User: The target is the integrase from a Hyphomicrobiales bacterium: MTKGEAEKAIRQLCHQWRRAEGYSHTPVTDLNFSAFYDWLARNHGAKLEFKTTSDVRYNVQTWFDREFRRP

The starting nanobody, numbered sequentially along its chain, is: QVQLQESGGGLVQPGGSLRLSCAASGSVSINRNAGWYRQAPGKQREPVAISLRLGGTFYAEPVKGRFTISRDNAQNKVYLQMNSLKPEDTAVYYCWLFLRGEERTSWGQGTQVTVSS

In silico complex, binder last:
């Protein structure tokens, strides 16, 4: 998949993960990226299969931080 | 259907090293996302390391710089090299593979690692 397609899917999956793992009432500052990344790799691993000139994990962390911290 | 078998656990002194191995069978290649979890007595399972199918690795903070995940495609195995072991690394270690077509994870049976004087 393209990086843009992965970004769209992964940003939506941030919210799915938060609900699925019981963090709906957890302040966004307490959400753990490592927990999200592990969950993503184990449950939606195909979304990590995109071309990038940088590190896949770095891109995902950037999208996670944007999704929960507001630009 | 998919069988994962861990090996290489044991008793080791603090500062020692172990190499865990995860063999995949049942016609499933390790050309998949793979990783290691651990579970200490009385605790929840926690992630240790991830190796993505297309490259890239990730390590939990407590093990960064001490543990290394790797693959051997010829033997269809995933490894976890554990160096500078500490008592807090004592746990049952599980390997896992992502089954892309099934959108689910397969788990091994676990191998015990004990770090004690």
């Amino acid at each position: 998949m393209t990086k843009g397609e992965a970004e769209k899917a992964i940003r939506q999956l941030c919210h799915q993960w938060r609900r699925a793992e019981g963090y709906s009432h957890t302040p966004v500052t307490d959400l753990n990226f490592s927990a999200f990344y592990d969950w993503l790799a184990r449950n939606h691993g195909a979304k990590l299969e995109f071309k990038t000139t940088s590190d896949v994990r770095y891109n995902v962390q950037t999208w996670f931080d944007r999704e929960f911290r507001r630009p | 259907q998919v069988q994962l078998q861990e090996s290489g656990g044991g008793l080791v002194q603090p500062g020692g090293s172990l190499r865990l191995s995860c063999a995949a069978s049942g016609s499933v290649s390790i050309n998949r996302n793979a990783g290691w979890y651990r579970q200490a007595p009385g605790k929840q399972r926690e992630p240790v390391a991830i190796s993505l199918r297309l490259g890239g690795t990730f390590y939990a903070e407590p093990v960064k710089g001490r543990f290394t995940i790797s693959r051997d495609n010829a033997q269809n195995k995933v490894y976890l090299q554990m160096n500078s072991l500490k008592p807090e690394d004592t746990a049952v270690y599980y390997c896992w593979l992502f089954l892309r077509g099934e959108e689910r994870t397969s788990w091994g049976q676990g191998t015990q690692v004990t770090v004690s004087s």

Advisor: All structures and binding outcomes here come from computational prediction; none is measured in an experiment.

User: The first step is I50L. The binder's Ile50, in CDR2, packs against the target's helical Tyr37, Asp38 and Ala41. Which way is affinity predicted to shift?

Advisor: Sharply upward, so this variant becomes the baseline. Leu50 keeps Tyr37 and Ala41 but lets go of Asp38, and the binder's Leu52 now reaches the target's Tyr37. Leucine branches farther from the backbone than isoleucine, which may fit this nonpolar patch better.

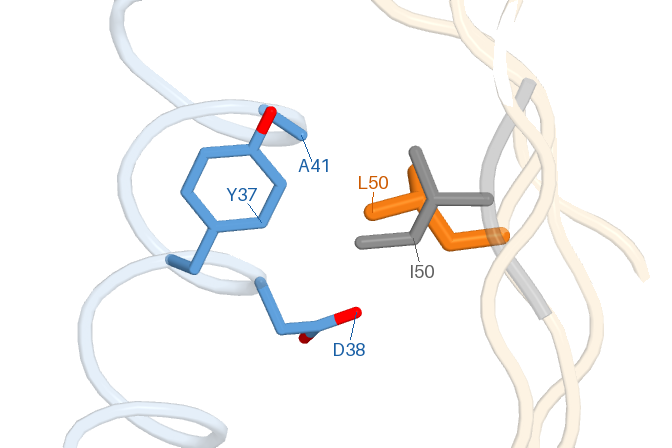
I50L is shown beside target Tyr37, Asp38 and Ala41, with the old side chain gray, the new one orange and the target's residues blue. These views use one predicted model apiece and draw its polar contacts as dashes; the discussion ignores those that don't recur across predictions.

User: Next is R53K+L54F, in CDR2. Arg53 forms a salt bridge with the target's loop residue Glu49, and Leu54 rests against it. Is affinity expected to increase?

Advisor: No, a large decrease is expected, and the baseline stays. The variant has no reliable binding position. Lysine keeps the charge but may not match arginine's reach, or phenylalanine may be too bulky; the two effects can't be separated.

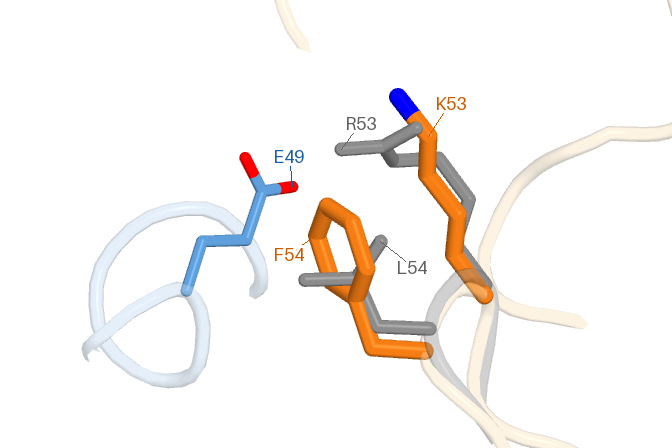
R53K+L54F is shown with target Glu49.

User: In L54R+W96Q, Leu54 again lies against Glu49, while Trp96 in CDR3 covers the target's Ala41 and Arg42. Where is this variant predicted to land relative to the baseline?

Advisor: Far below it, with no dependable placement on the target. Arginine could in principle pair with Glu49, but both edits trade nonpolar packing surface for a polar group, and either could be costly.

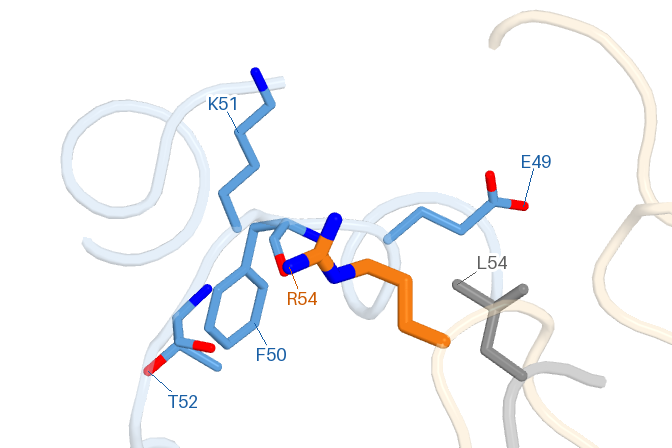
L54R is shown with target Glu49, Phe50, Lys51 and Thr52.

User: E103L+R104D changes CDR3. Glu103 hydrogen-bonds to the target's His44, and Arg104 only grazes its Arg42 and Asn43. What does this do to the predicted strength of the complex?

Advisor: It weakens it greatly, leaving the binder's position uncertain. Leucine's side chain cannot make the hydrogen bond, and aspartate reverses the charge at 104, so either may unsettle the loop.

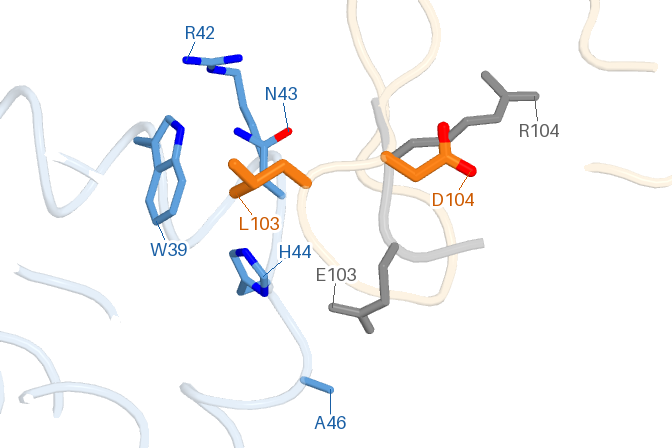
E103L+R104D, overlaid on the baseline complex, is shown near target Arg42, Asn43 and His44.

User: Now N33M+E103H. Asn33, in CDR1, hydrogen-bonds to the backbone of the target's Ala41, and Glu103 to His44. In which direction does predicted affinity move?

Advisor: Steeply downward, and no convincing complex emerges. Methionine lacks asparagine's amide, and histidine changes both shape and charge at 103. Two hydrogen bonds are at risk together, so neither edit can be singled out.

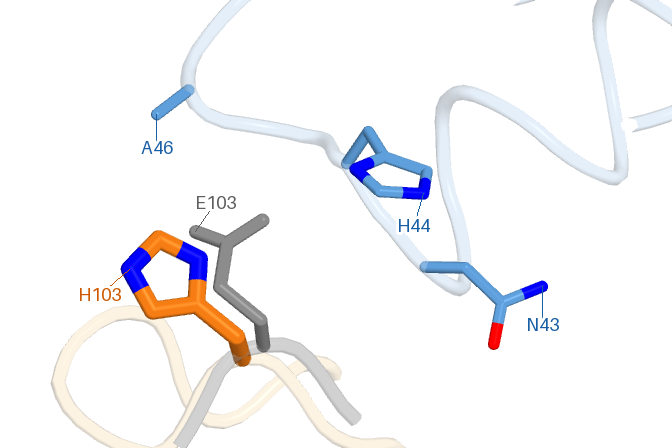
E103H, overlaid on the baseline complex, is shown with target Asn43, His44 and Ala46.

User: Then comes L52I+R104L. Leu52, in CDR2, leans on the target's Tyr37, and Arg104 brushes Arg42 and Asn43. Should we expect higher affinity?

Advisor: No, much lower affinity is expected, without a settled binding position. These modest contacts don't explain so large a drop. Arg104 is replaced in the fourth step too and might support CDR3's shape, but it is never changed alone.

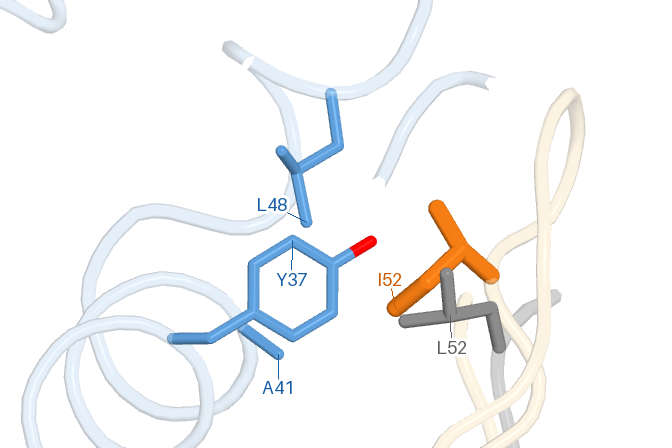
L52I is shown with target Tyr37, Ala41 and Leu48.

User: Consider L52T+R100Y. Leu52 touches the target's Tyr37, while Arg100 in CDR3 packs against Ala46 and forms a salt bridge with Glu49. How is it predicted to compare with the baseline?

Advisor: It lands above it, and both edits carry forward. Thr52 only skims the target's Tyr37 and Leu48. Tyr100 lies against Ala46 and Glu49 and hydrogen-bonds to the latter. The binder's Asn33 also gains packing with Ala41, and its Arg53 with Glu49. A ring with a hydroxyl may suit a spot that is part nonpolar and part acidic, though the credit belongs to the pair.

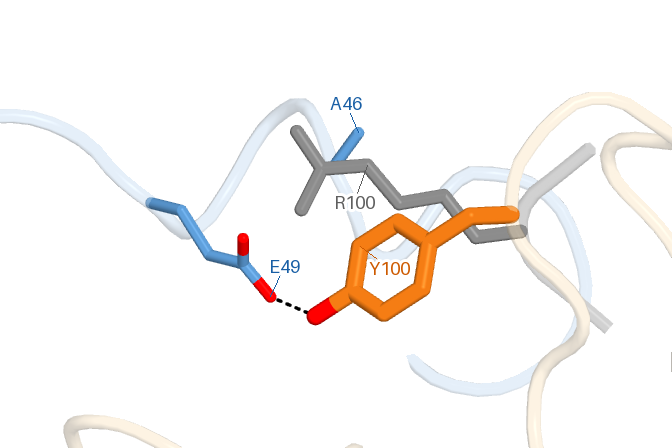
R100Y is shown with target Ala46 and Glu49.

User: Next, F58E+Y100R. Phe58, in CDR2, sits against the target's Tyr37 and Arg57, and Tyr100 contacts Ala46 and Glu49. What happens to the modelled strength of the complex?

Advisor: It falls a long way, and the binder can't be placed with confidence. Arginine at 100 is compatible with a modelled complex in earlier designs, so losing the ring at 58 is the likelier cause, though this step doesn't isolate it.

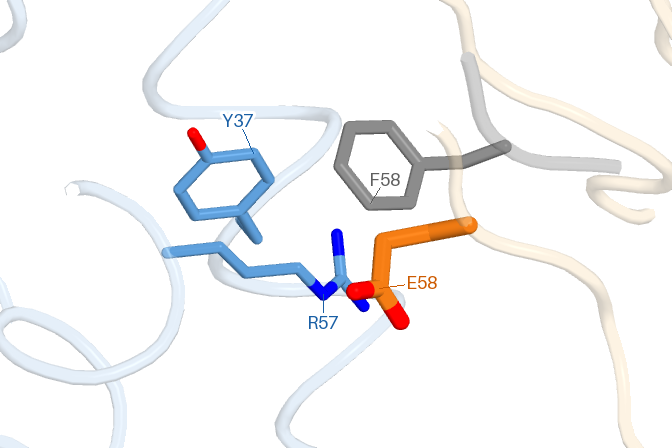
F58E is shown with target Tyr37 and Arg57.

User: Take Y100E alone. Tyr100 packs against the target's Ala46 and Glu49 and hydrogen-bonds to Glu49. Which way does predicted affinity go?

Advisor: Far downward, with no trustworthy binding position. Glutamate probably puts a negative charge beside the target's own. Arginine and tyrosine can both donate a hydrogen bond to Glu49, whereas a charged glutamate cannot.

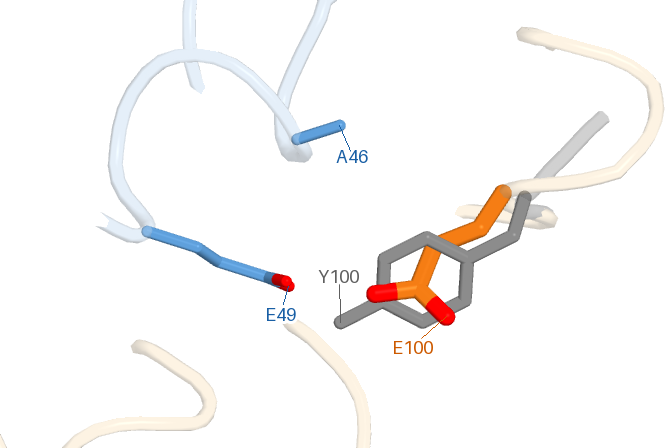
Y100E is shown with target Ala46 and Glu49.

User: And F58E alone, replacing the ring that meets the target's Tyr37 and Arg57? Is an increase in affinity expected?

Advisor: No, a large decrease is expected, and again the placement is unreliable. This edit is thus damaging without Y100R. A salt bridge to Arg57 looks plausible on paper, but the site seems to prefer a flat, nonpolar face against the target's side chains.

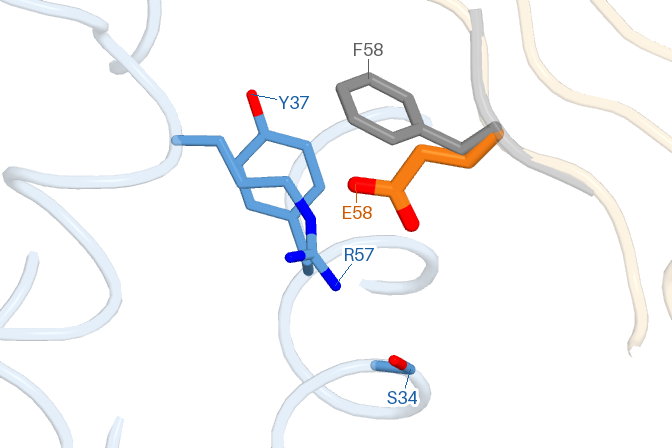
F58E, overlaid on the baseline complex, is shown with target Ser34, Tyr37 and Arg57.

User: Now W96Q by itself. Trp96 covers the target's Ala41 and Arg42. Where does the prediction put it relative to the baseline?

Advisor: Far below, with no well-defined complex. Glutamine probably cannot replace the broad indole surface over alanine's methyl group and arginine's long side chain. That loss could also account for the third step's result.

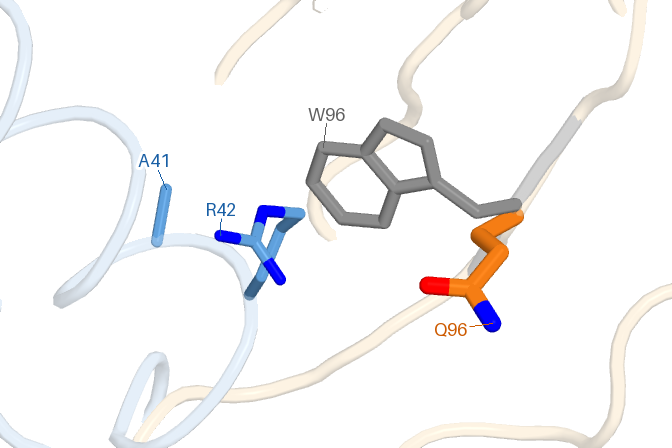
W96Q, overlaid on the baseline complex, is shown with target Ala41 and Arg42.

User: The next step is N33S. Asn33 both packs against the target's Ala41 and hydrogen-bonds to its backbone. What is the predicted effect on the strength of the complex?

Advisor: It is much weaker, and the binder finds no clear position. Serine can form hydrogen bonds, but it is shorter and probably can't reach that backbone or fill the same space.

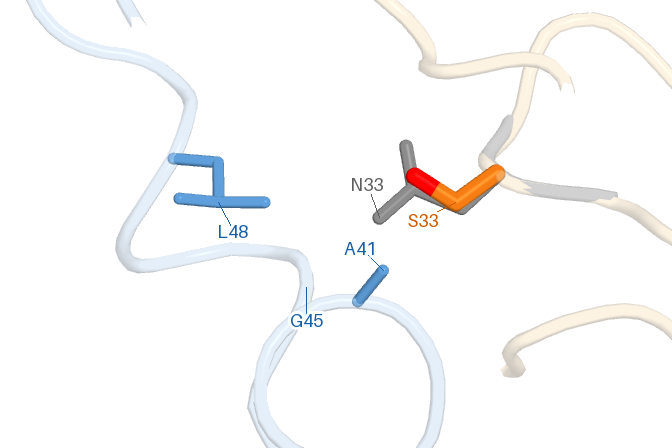
N33S, overlaid on the baseline complex, is shown with target Ala41, Gly45 and Leu48.

User: F98Y+T105S lies in CDR3. Phe98 spans the target's Asn43, His44, Gly45 and Ala46, and Thr105 hydrogen-bonds to the backbone of Arg42. In which direction is affinity predicted to shift?

Advisor: Upward, and this becomes the baseline. Tyr98 now packs along Arg42 through Gly45, giving up Ala46, and hydrogen-bonds to the backbone of Gly45. Ser105 keeps the bond to Arg42's backbone and adds one between the two main chains. The gain plausibly comes from satisfying exposed target backbone, but each edit's share is unknown.

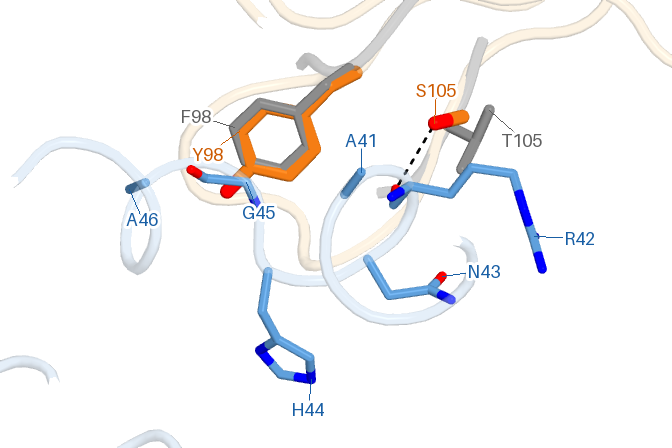
F98Y+T105S is shown with the target stretch from Ala41 to Ala46.

User: What about W96F+Y98H? Trp96 lies over the target's Ala41 and Arg42, and Tyr98 runs along Arg42 through Gly45, bonding to Gly45's backbone. Is affinity expected to rise?

Advisor: No, it is expected to drop heavily, with no credible binding position. Both residues stay aromatic but shrink, so lost coverage, a lost hydrogen bond or both may be responsible.

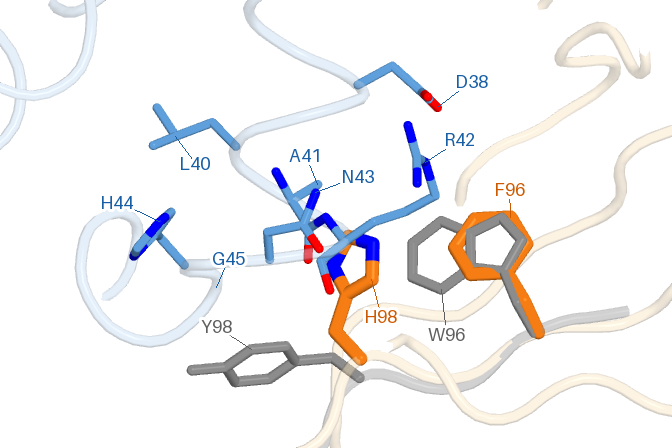
W96F+Y98H, overlaid on the baseline complex, is shown with target Ala41, Arg42, Asn43, His44 and Gly45.

User: Then R53Q+F58Y. Arg53 packs against the target's Glu49 and forms a salt bridge with it, and Phe58 meets its Tyr37 and Arg57. Where is this predicted to land against the baseline?

Advisor: Far below it. Gln53 makes no consistent contact with the target, and Tyr58 lies against Pro27 instead, which suggests that the binder has moved. Either the missing charge or the added hydroxyl could disfavor the original arrangement.

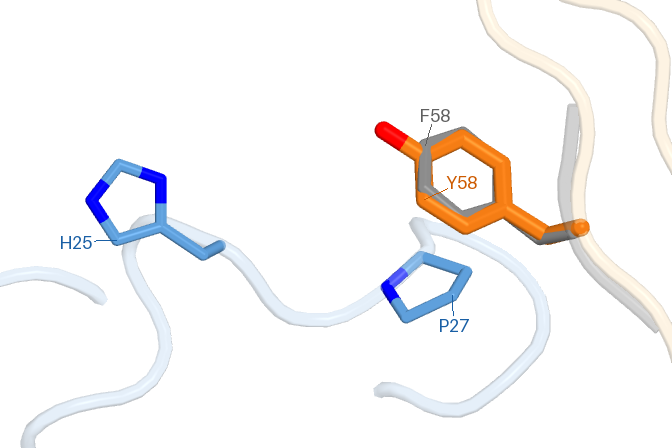
F58Y is shown near target His25 and Pro27, with the baseline binder overlaid on the variant's position.

User: Now N33V+W96E. Asn33 touches the target's Ala41 and bonds to its backbone, and Trp96 covers Ala41 and Arg42. What does this do to the complex's computed strength?

Advisor: It weakens it severely, and the binder's placement is uncertain. Valine's side chain cannot hydrogen-bond, and glutamate, despite nearby Arg42, offers little of tryptophan's surface. This fits the single edits at both positions.

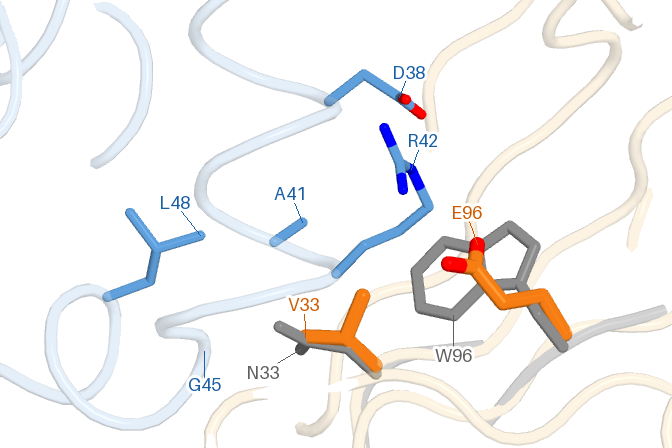
N33V+W96E, overlaid on the baseline complex, is shown with target Asp38, Ala41, Arg42 and Gly45.

User: Which design is best overall?

Advisor: The one carrying I50L+L52T+R100Y+F98Y+T105S. It is predicted to bind far better than the start, with a confidently modelled interface.

Its sequence is: QVQLQESGGGLVQPGGSLRLSCAASGSVSINRNAGWYRQAPGKQREPVALSTRLGGTFYAEPVKGRFTISRDNAQNKVYLQMNSLKPEDTAVYYCWLYLYGEERSSWGQGTQVTVSS

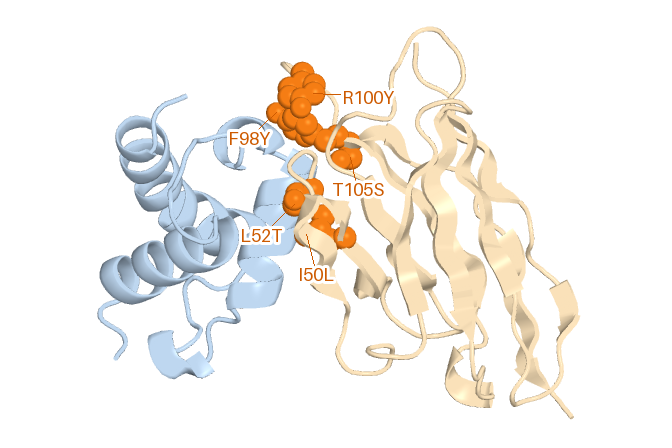
The whole final complex is shown with the target pale blue, the binder pale orange and the side chains that differ from the start as orange spheres.

User: What does this target want from a binder?

Advisor: The predictions favor broad nonpolar surfaces over the target's Tyr37, Ala41 and Arg42, supplied by the binder's Leu50, Phe58 and Trp96. The binder's framework contributes too, though no step tests it: its Tyr37 hydrogen-bonds to Asp38 and Arg42, and its Trp107 packs against Arg42.

They also favor hydrogen bonds to the target's backbone, from Asn33 to Ala41, Tyr98 to Gly45 and Ser105 to Arg42. Around the target's Glu49, they favor positive or hydrogen-donating side chains, namely Arg53 and Tyr100, with Leu54 alongside. Glu103, beside His44, and Arg104 seem worth keeping, although that evidence comes only from paired edits.

The clearest things to avoid, by these predictions, are an acid at 100, glutamate in place of Phe58, a smaller polar residue in place of Trp96, and shortening Asn33 to serine. Near the target's arginines, an opposite charge appears to be no substitute for an aromatic ring.